User: Which surface of its target, a BspA family leucine-rich repeat surface protein from Triparma, does this minibinder cover?

Target: MLASWCEERCWQAGVRRDAEAARETYGPISIWNTSEATNMKRLFCGHSDCDGYEAAEDFNEDTSRWDVSNVTTMAYMFNYACAFNGDLSSWNVSNVTTMKTMFCEAFAFNGNLSSWDVSNVTDMSWMFGRAEAFNGDLSSWDVSNVTTMEMFCEAKAFDKDTIKNWELKGKDTVGMFEASDAFFY

Starting binder: MKVEAMKVKDKNGNTVYVVKKDGQVYASVSKDPDAPVPDFDGGDVSPATVEKKPDDTVVITIEGFDEPIEITKDEFEDAAFEYARNQQ

Predicted starting complex, target first:
């Protein structure tokens, strides 16, 4: 199990291409040992540019018990994962440095992320673009290392008041809520 | 350079291409719904201005063309979202 995840990229390709075959081979993903994983980029990306995207589009299995404490990138992890609304509240993301596009077009996602330590993240661009159901409480997030705030374009359910106390001095806020802002000035 | 210009449909169904380069907006308009991406370096686009009316309608005025181009707020935002995403 550890060798399959940490030393072979086949399980990542197997999950992205054929989740049922992966479940039959390795058991339900809820019990997988992920503790040595460092890279979860695009793991459940349902976008057509991602390998195995058709299986990821319907993904909504329980990953709440995954140990992600060694992961450094979650870029695109749930991009266009249209059915996903799993519980991620217990994930230790403190070593993650990029969450770029992580929930972009994750249309059903409204998970509780309020306890996440994101203080090491430097790139959250597009993280919630068109995450149309998302209205999580992000008020406690330390975004001091994030430089661009282009995060919430077309996130139609998101309540801006939850982040009103974020320290935005020196940060690029063009496109924070509307991508079209780039064309007006 | 798969997407070099923003492609959007105006209220009349015309194909509009918009690009911002060095702080200047350029645009073209065609009645052909299958109009190809214009040759930016070959002069197929003209200087343009983009403004938002009080009702949020987007108006593009293309140099050399008398008719202003009107695009709904939603059409323009959707096109801008796709354009910016494809620049990554």
């Amino acid at each position: 199990m550890l060798a399959s995840w940490c030393e072979e990229r086949c399980w990542q390709a197997g999950v992205r291409r054929d989740a049922e075959a992966a479940r039959e081979t390795y058991g339900p993903i809820s019990i997988w040992n992920t503790s040595e994983a460092t890279n979860m980029k695009r793991l459940f990306c349902g976008h057509s540019d991602c390998d195995g995207y058709e299986a990821a589009e319907d993904f909504n299995e329980d990953t709440s018990r995954w140990d992600v404490s060694n992961v450094t990138t979650m870029a695109y992890m749930f991009n266009y994962a249209c059915a996903f609304n799993g519980d991620l509240s217990s994930w230790n993301v403190s070593n993650v440095t990029t969450m770029k596009t992580m929930f972009c077009e994750a249309f059903a996602f409204n998970g509780n992320l309020s306890s996440w330590d994101v203080s090491n993240v430097t790139d959250m661009s597009w993280m919630f673009g068109r995450a149309e159901a998302f209205n999580g409480d992000l008020s406690s997030w330390d975004v001091s290392n994030v430089t661009t705030m282009e995060m919430f374009c077309e996130a139609k359910a998101f309540d801006k008041d939850t982040i009103k106390n974020w320290e935005l001095k020196g940060k690029d806020t063009v496109g924070m809520f509307e991508a079209s802002d780039a064309f007006f000035y | 350079m798969k997407v070099e210009a923003m492609k959007v449909k105006d209220k009349n169904g015309n194909t509009v291409y918009v690009v911002k380069k060095d702080g200047q907006v350029y645009a073209s308009v065609s009645k052909d719904p299958d109009a190809p991406v214009p040759d930016f370096d070959g002069g197929d686009v003209s200087p343009a201005t983009v403004e938002k009316k009080p009702d949020d309608t987007v108006v593009i005025t293309i140099e050399g063309f008398d008719e202003p181009i009107e695009i709904t707020k939603d059409e323009f935002e959707d096109a801008a979202f796709e354009y910016a995403r494809n620049q990554q």

Model: It covers a short helix bearing the target's Phe183 and Phe184, plus nearby loops carrying Trp126, Arg130 and several glutamates. The binder meets these with its helix and strands. Every structure and outcome here is computed, with binding predicted from a model's score for the interface.

User: What happens in a trial of Ala80Lys with Arg85Lys in the binder?

Model: The pair is far inferior by the score to the parent, meaning the best design so far. Ala80 nestles against the target's Ala179, Ser180 and Phe183, while Arg85 bonds to its His47 and Glu105. Lysine may crowd position 80, but the variant has no reliable pose to check.

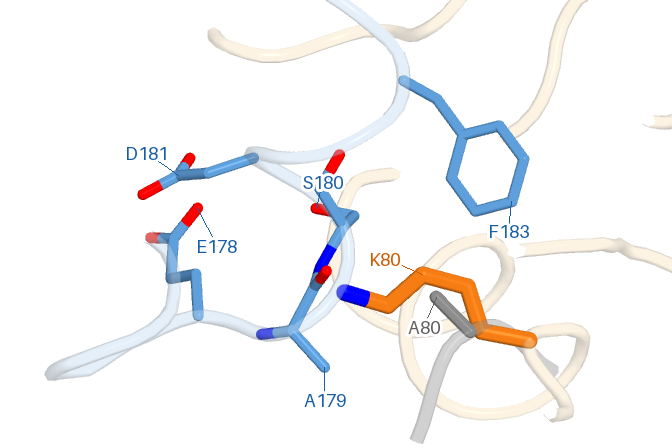
Ala80Lys, overlaid on the parent's pose near target Ala179, Ser180 and Phe183, with the old side chain gray, the new orange and target residues blue. Here and below, any dashes link polar atoms that lie close in one sampled model; the text counts only contacts that most of the models share.

User: And Val50Asn, Phe76Leu and Arg85Lys?

Model: By the score they are inferior, and the pose is uncertain. The binder's Val50 and Phe76 both touch the target's Phe184, so a polar asparagine and a smaller leucine may weaken that hydrophobic cluster. Arg85Lys could also contribute.

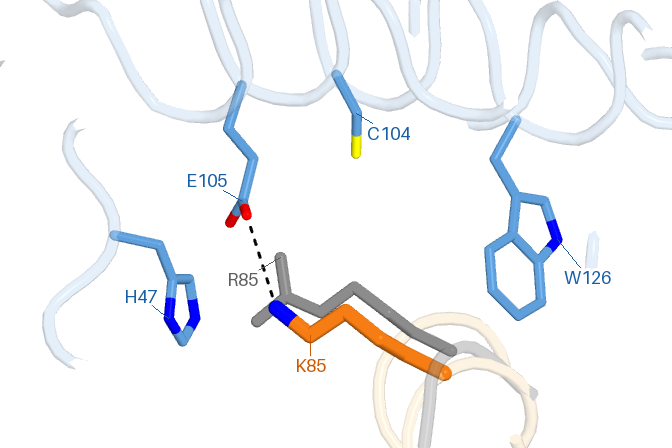
Arg85Lys near target His47, Glu105 and Trp126.

User: What about Glu77Lys?

Model: This mutation is superior by the score and gives the new parent. Glu77, on the binder's helix, hydrogen-bonds to the target's Ala179 and Ser180 but sits near its negative Glu154 and Glu178. Lysine gives up those bonds and rests against Glu178. Replacing repulsion with a complementary charge probably outweighs the loss.

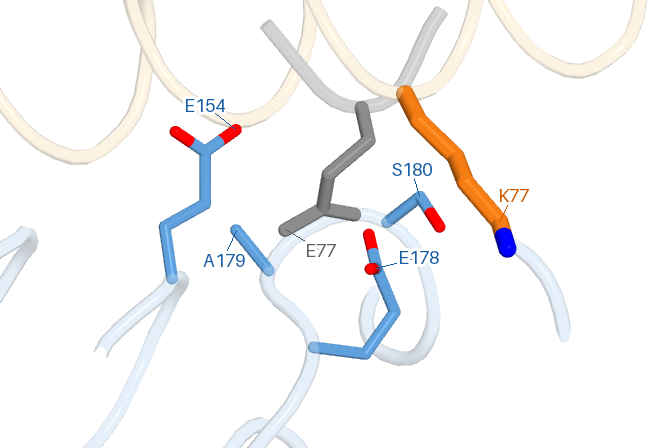
Glu77Lys beside target Glu154, Glu178, Ala179 and Ser180.

User: How does Lys77Phe fare?

Model: It is far inferior by the score, with no dependable pose. Phenylalanine also avoids the repulsion, so that alone seems insufficient. The target's acidic patch apparently suits a flexible, positive chain better than a ring.

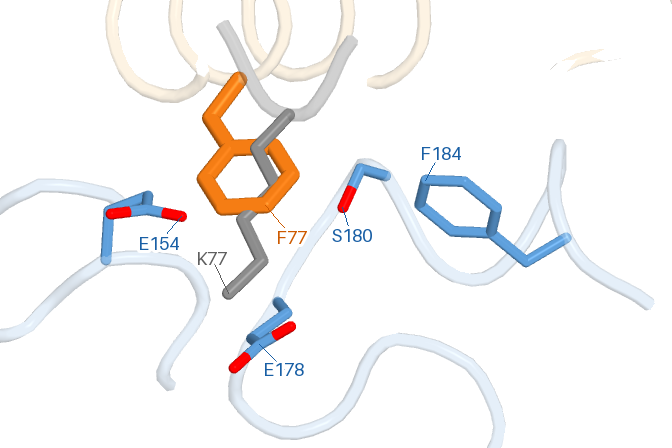
Lys77Phe near target Glu154 and Glu178.

User: Take Glu51Val, Ala80Thr and Ala84Tyr together.

Model: The result is far inferior by the score. Glu51, on a binder strand, only grazes the target's Phe184, whereas Ala80 lies against its Ser180 and Phe183, and Ala84 against its Trp126. Enlarging both alanines may push the helix away, though no clear pose emerges.

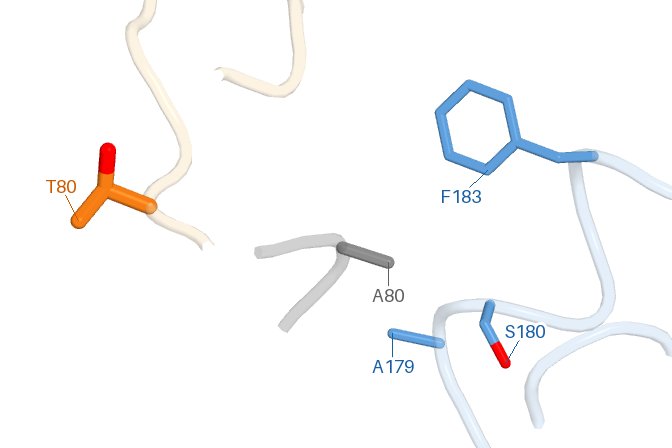
Ala80Thr, overlaid on the parent's pose by target Ala179, Ser180 and Phe183.

User: What comes of Val50Arg, Glu51Asp and Tyr83Phe?

Model: They give a design far inferior by the score, with an unresolved pose. Arginine puts a charge where the binder's Val50 meets the target's Phe184, a plausible cost. Yet Glu51 is also shortened, and Tyr83, which touches the target's Phe183, loses its hydroxyl.

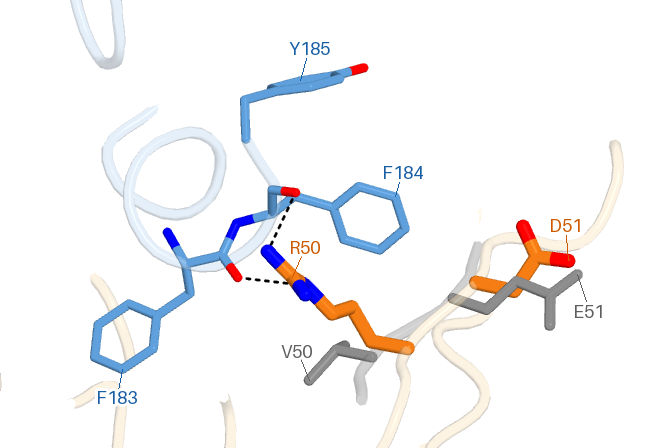
Val50Arg and Glu51Asp near target Phe183, Phe184 and Tyr185.

User: And Ala80Ile with Ala84Phe?

Model: By the score, this pair is far inferior. No trustworthy pose remains, although hydrophobic side chains might seem suited to the target's Phe183 and Trp126. Tight space is a possible reason, but neither binder position is tested alone.

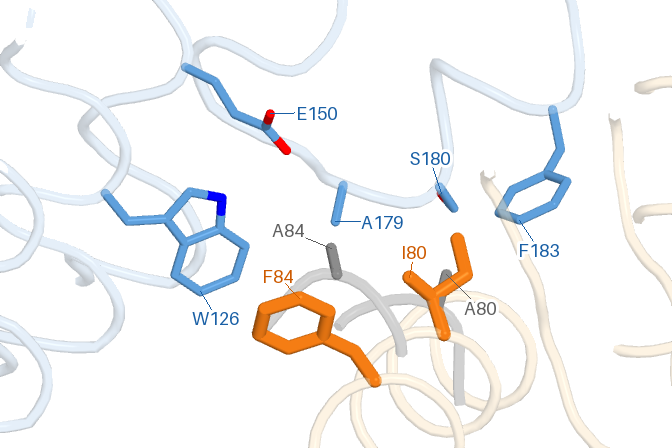
Ala80Ile and Ala84Phe, overlaid on the parent's pose near target Trp126, Ser180 and Phe183.

User: What does Gln88Ser do?

Model: It proves inferior by the score. The binder's terminal Gln88 hydrogen-bonds to the target's Lys100, bonds through backbone to its Tyr76, and leans on its Trp126. Serine only brushes all three, probably being too short. A salt bridge gained between binder Asp78 and target Arg130 does not compensate.

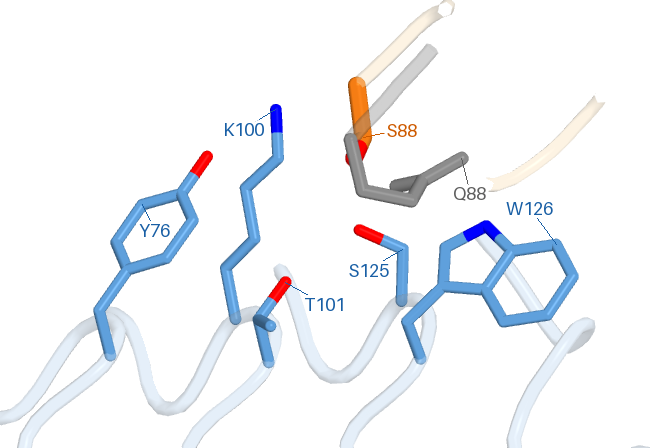
Gln88Ser by target Tyr76, Lys100 and Trp126.

User: How about Met1Arg with Arg85Met?

Model: The combination is superior by the score, and both mutations carry forward. Binder position 1 has no lasting target contact either way. On the helix, Met85 surrenders arginine's bonds to the target's Asn79 and Glu105 but lies against its Cys104, Glu105 and Trp126. Nonpolar packing may serve better than charge here, though the pairing leaves credit uncertain.

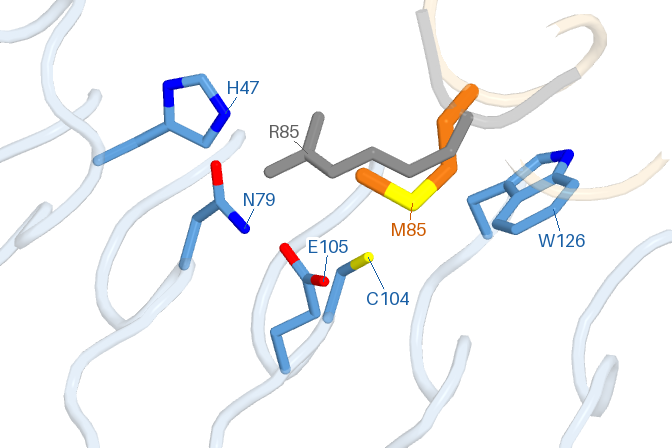
Arg85Met among target Asn79, Cys104, Glu105 and Trp126.

User: What of Val50Pro, Lys77Tyr and Asp78Phe?

Model: This set is far inferior by the score, without a credible pose. It alters binder position 50 beside the target's Phe184, removes Asp78 from near its Glu154, and sacrifices the salt bridge Lys77 now makes with its Glu178. The earlier phenylalanine result makes a ring at 77 a likely culprit.

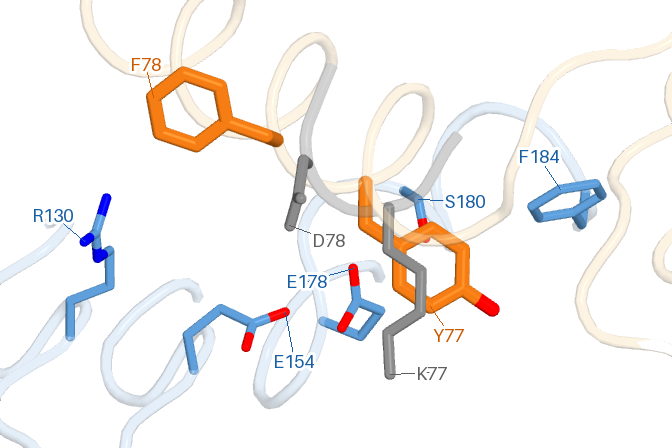
Lys77Tyr and Asp78Phe near target Arg130, Glu154 and Glu178.

User: And Val50Pro with Lys73Phe and Ala84Arg?

Model: Superior by the score, this trio joins the parent. The binder's Arg84 keeps alanine's contact with the target's Trp126, reaches its Ala179 and forms a salt bridge with its Glu150. Pro50 touches target Phe183 as well as Phe184, while Phe73 only skims that helix. Lys77 loses its salt bridge. Arg84 is an attractive explanation, though not isolated, and shows that position 84 can hold a long, flexible chain.

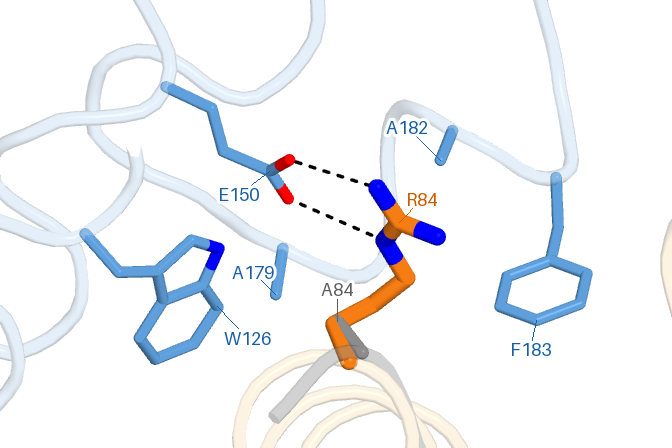
Ala84Arg beside target Trp126, Glu150 and Ala179.

User: What happens with Arg84Ala and Gln88Val?

Model: The design becomes far inferior by the score. Ala84 retains only the contact with the target's Trp126, losing its Glu150 and Ala179. Val88 loses glutamine's hydrogen bonds and hardly reaches the target's Lys100. Both losses probably matter.

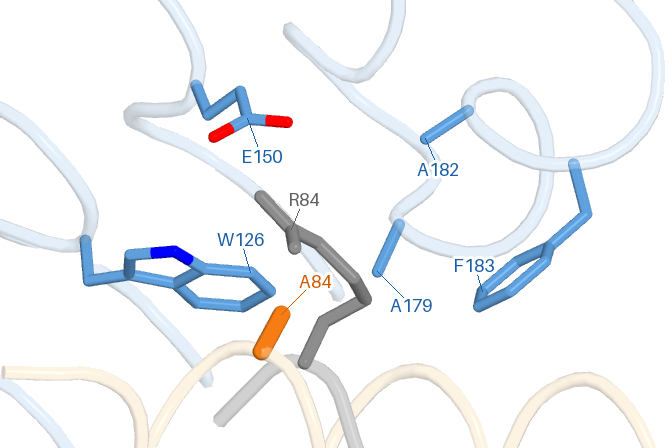
Arg84Ala near target Trp126, Glu150 and Ala179.

User: How does Phe65Tyr compare?

Model: It is about level by the score, so the parent stays. Neither residue in this binder loop steadily touches the target, which likely leaves the added hydroxyl little to affect.

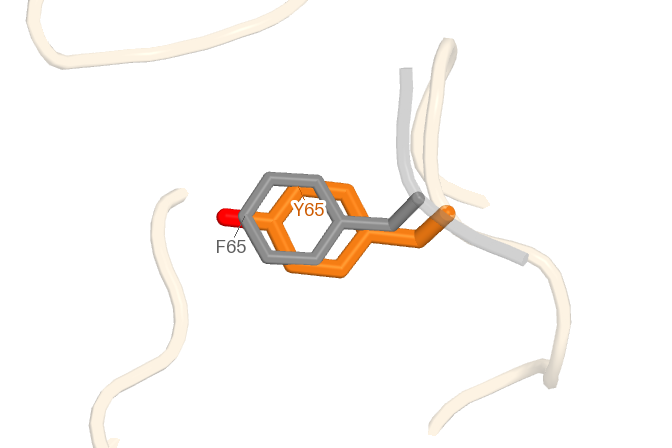
Phe65Tyr, with no target residue near enough to draw.

User: And Pro50Trp with Gln88Ile?

Model: By the score, that variant is far inferior. Trp50 hydrogen-bonds to the backbone of the target's Phe183 but leaves its Phe184, and the binder's Val18 and Lys20 stop packing against Phe183. Ile88 keeps the contacts with target Tyr76 and Trp126 but loses the bond to Lys100. Disrupted packing, the missing bond or both may be responsible.

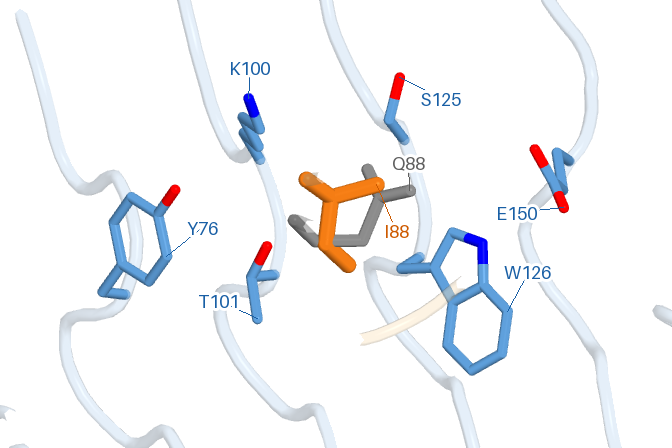
Gln88Ile by target Tyr76, Lys100 and Trp126.

User: What about Thr72Ser?

Model: The score is essentially unchanged, and the mutation is not kept. This binder strand position has no steady target contact with either residue. A salt bridge appears between binder Arg1 and target Asp49, without evident benefit.

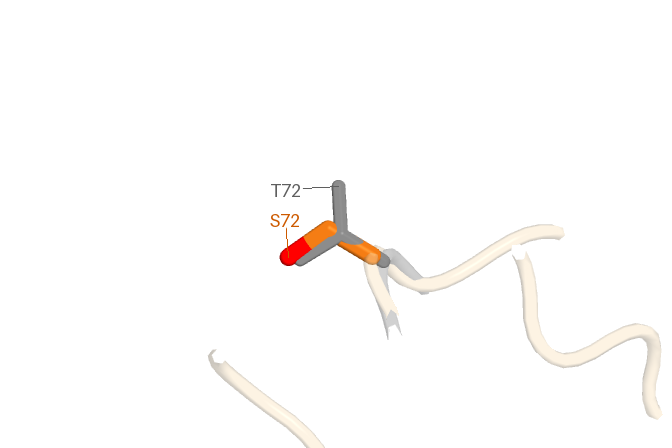
Thr72Ser, with no target residue close enough to show.

User: Which design is best overall?

Model: The one carrying Met1Arg, Val50Pro, Lys73Phe, Glu77Lys, Ala84Arg and Arg85Met. It is far superior to the start by the score, with a confidently predicted interface.

Final binder: RKVEAMKVKDKNGNTVYVVKKDGQVYASVSKDPDAPVPDFDGGDVSPATPEKKPDDTVVITIEGFDEPIEITFDEFKDAAFEYRMNQQ

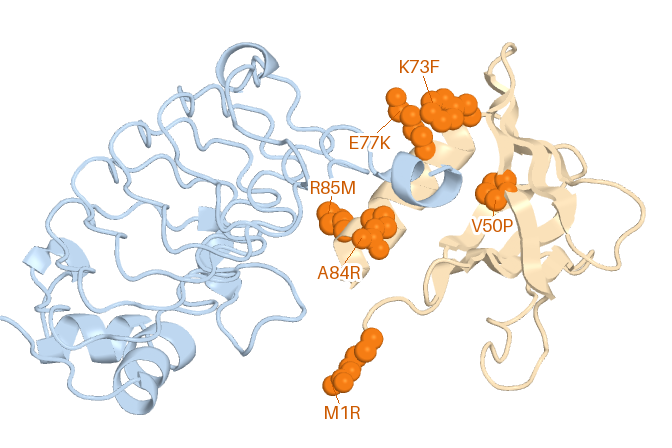
The final complex, with target pale blue, binder pale orange and side chains changed from the start as orange spheres.

User: So what does this target want from a binder?

Model: The predictions favor a largely hydrophobic cradle for the target's Phe183 and Phe184, built from binder Met6, Val18, Lys20, Lys52, Val58, Phe76 and Tyr83, with compact Pro50 and small Ala80. Around the target's Trp126 they favor binder Phe81, nonpolar Met85 and a Gln88 long enough to hydrogen-bond to target Lys100. Binder Lys77 and Arg84 supply positive charge by the target's Glu178 and Glu150, while binder Glu82 pairs with its Arg130.

They disfavor glutamate or phenylalanine at binder position 77 and serine at 88. Less certainly, since these mutations come only in groups, they argue against anything larger than alanine at 80, rings at 84, lysine at 85, polar or bulky residues at 50, and hydrophobic ones at 88.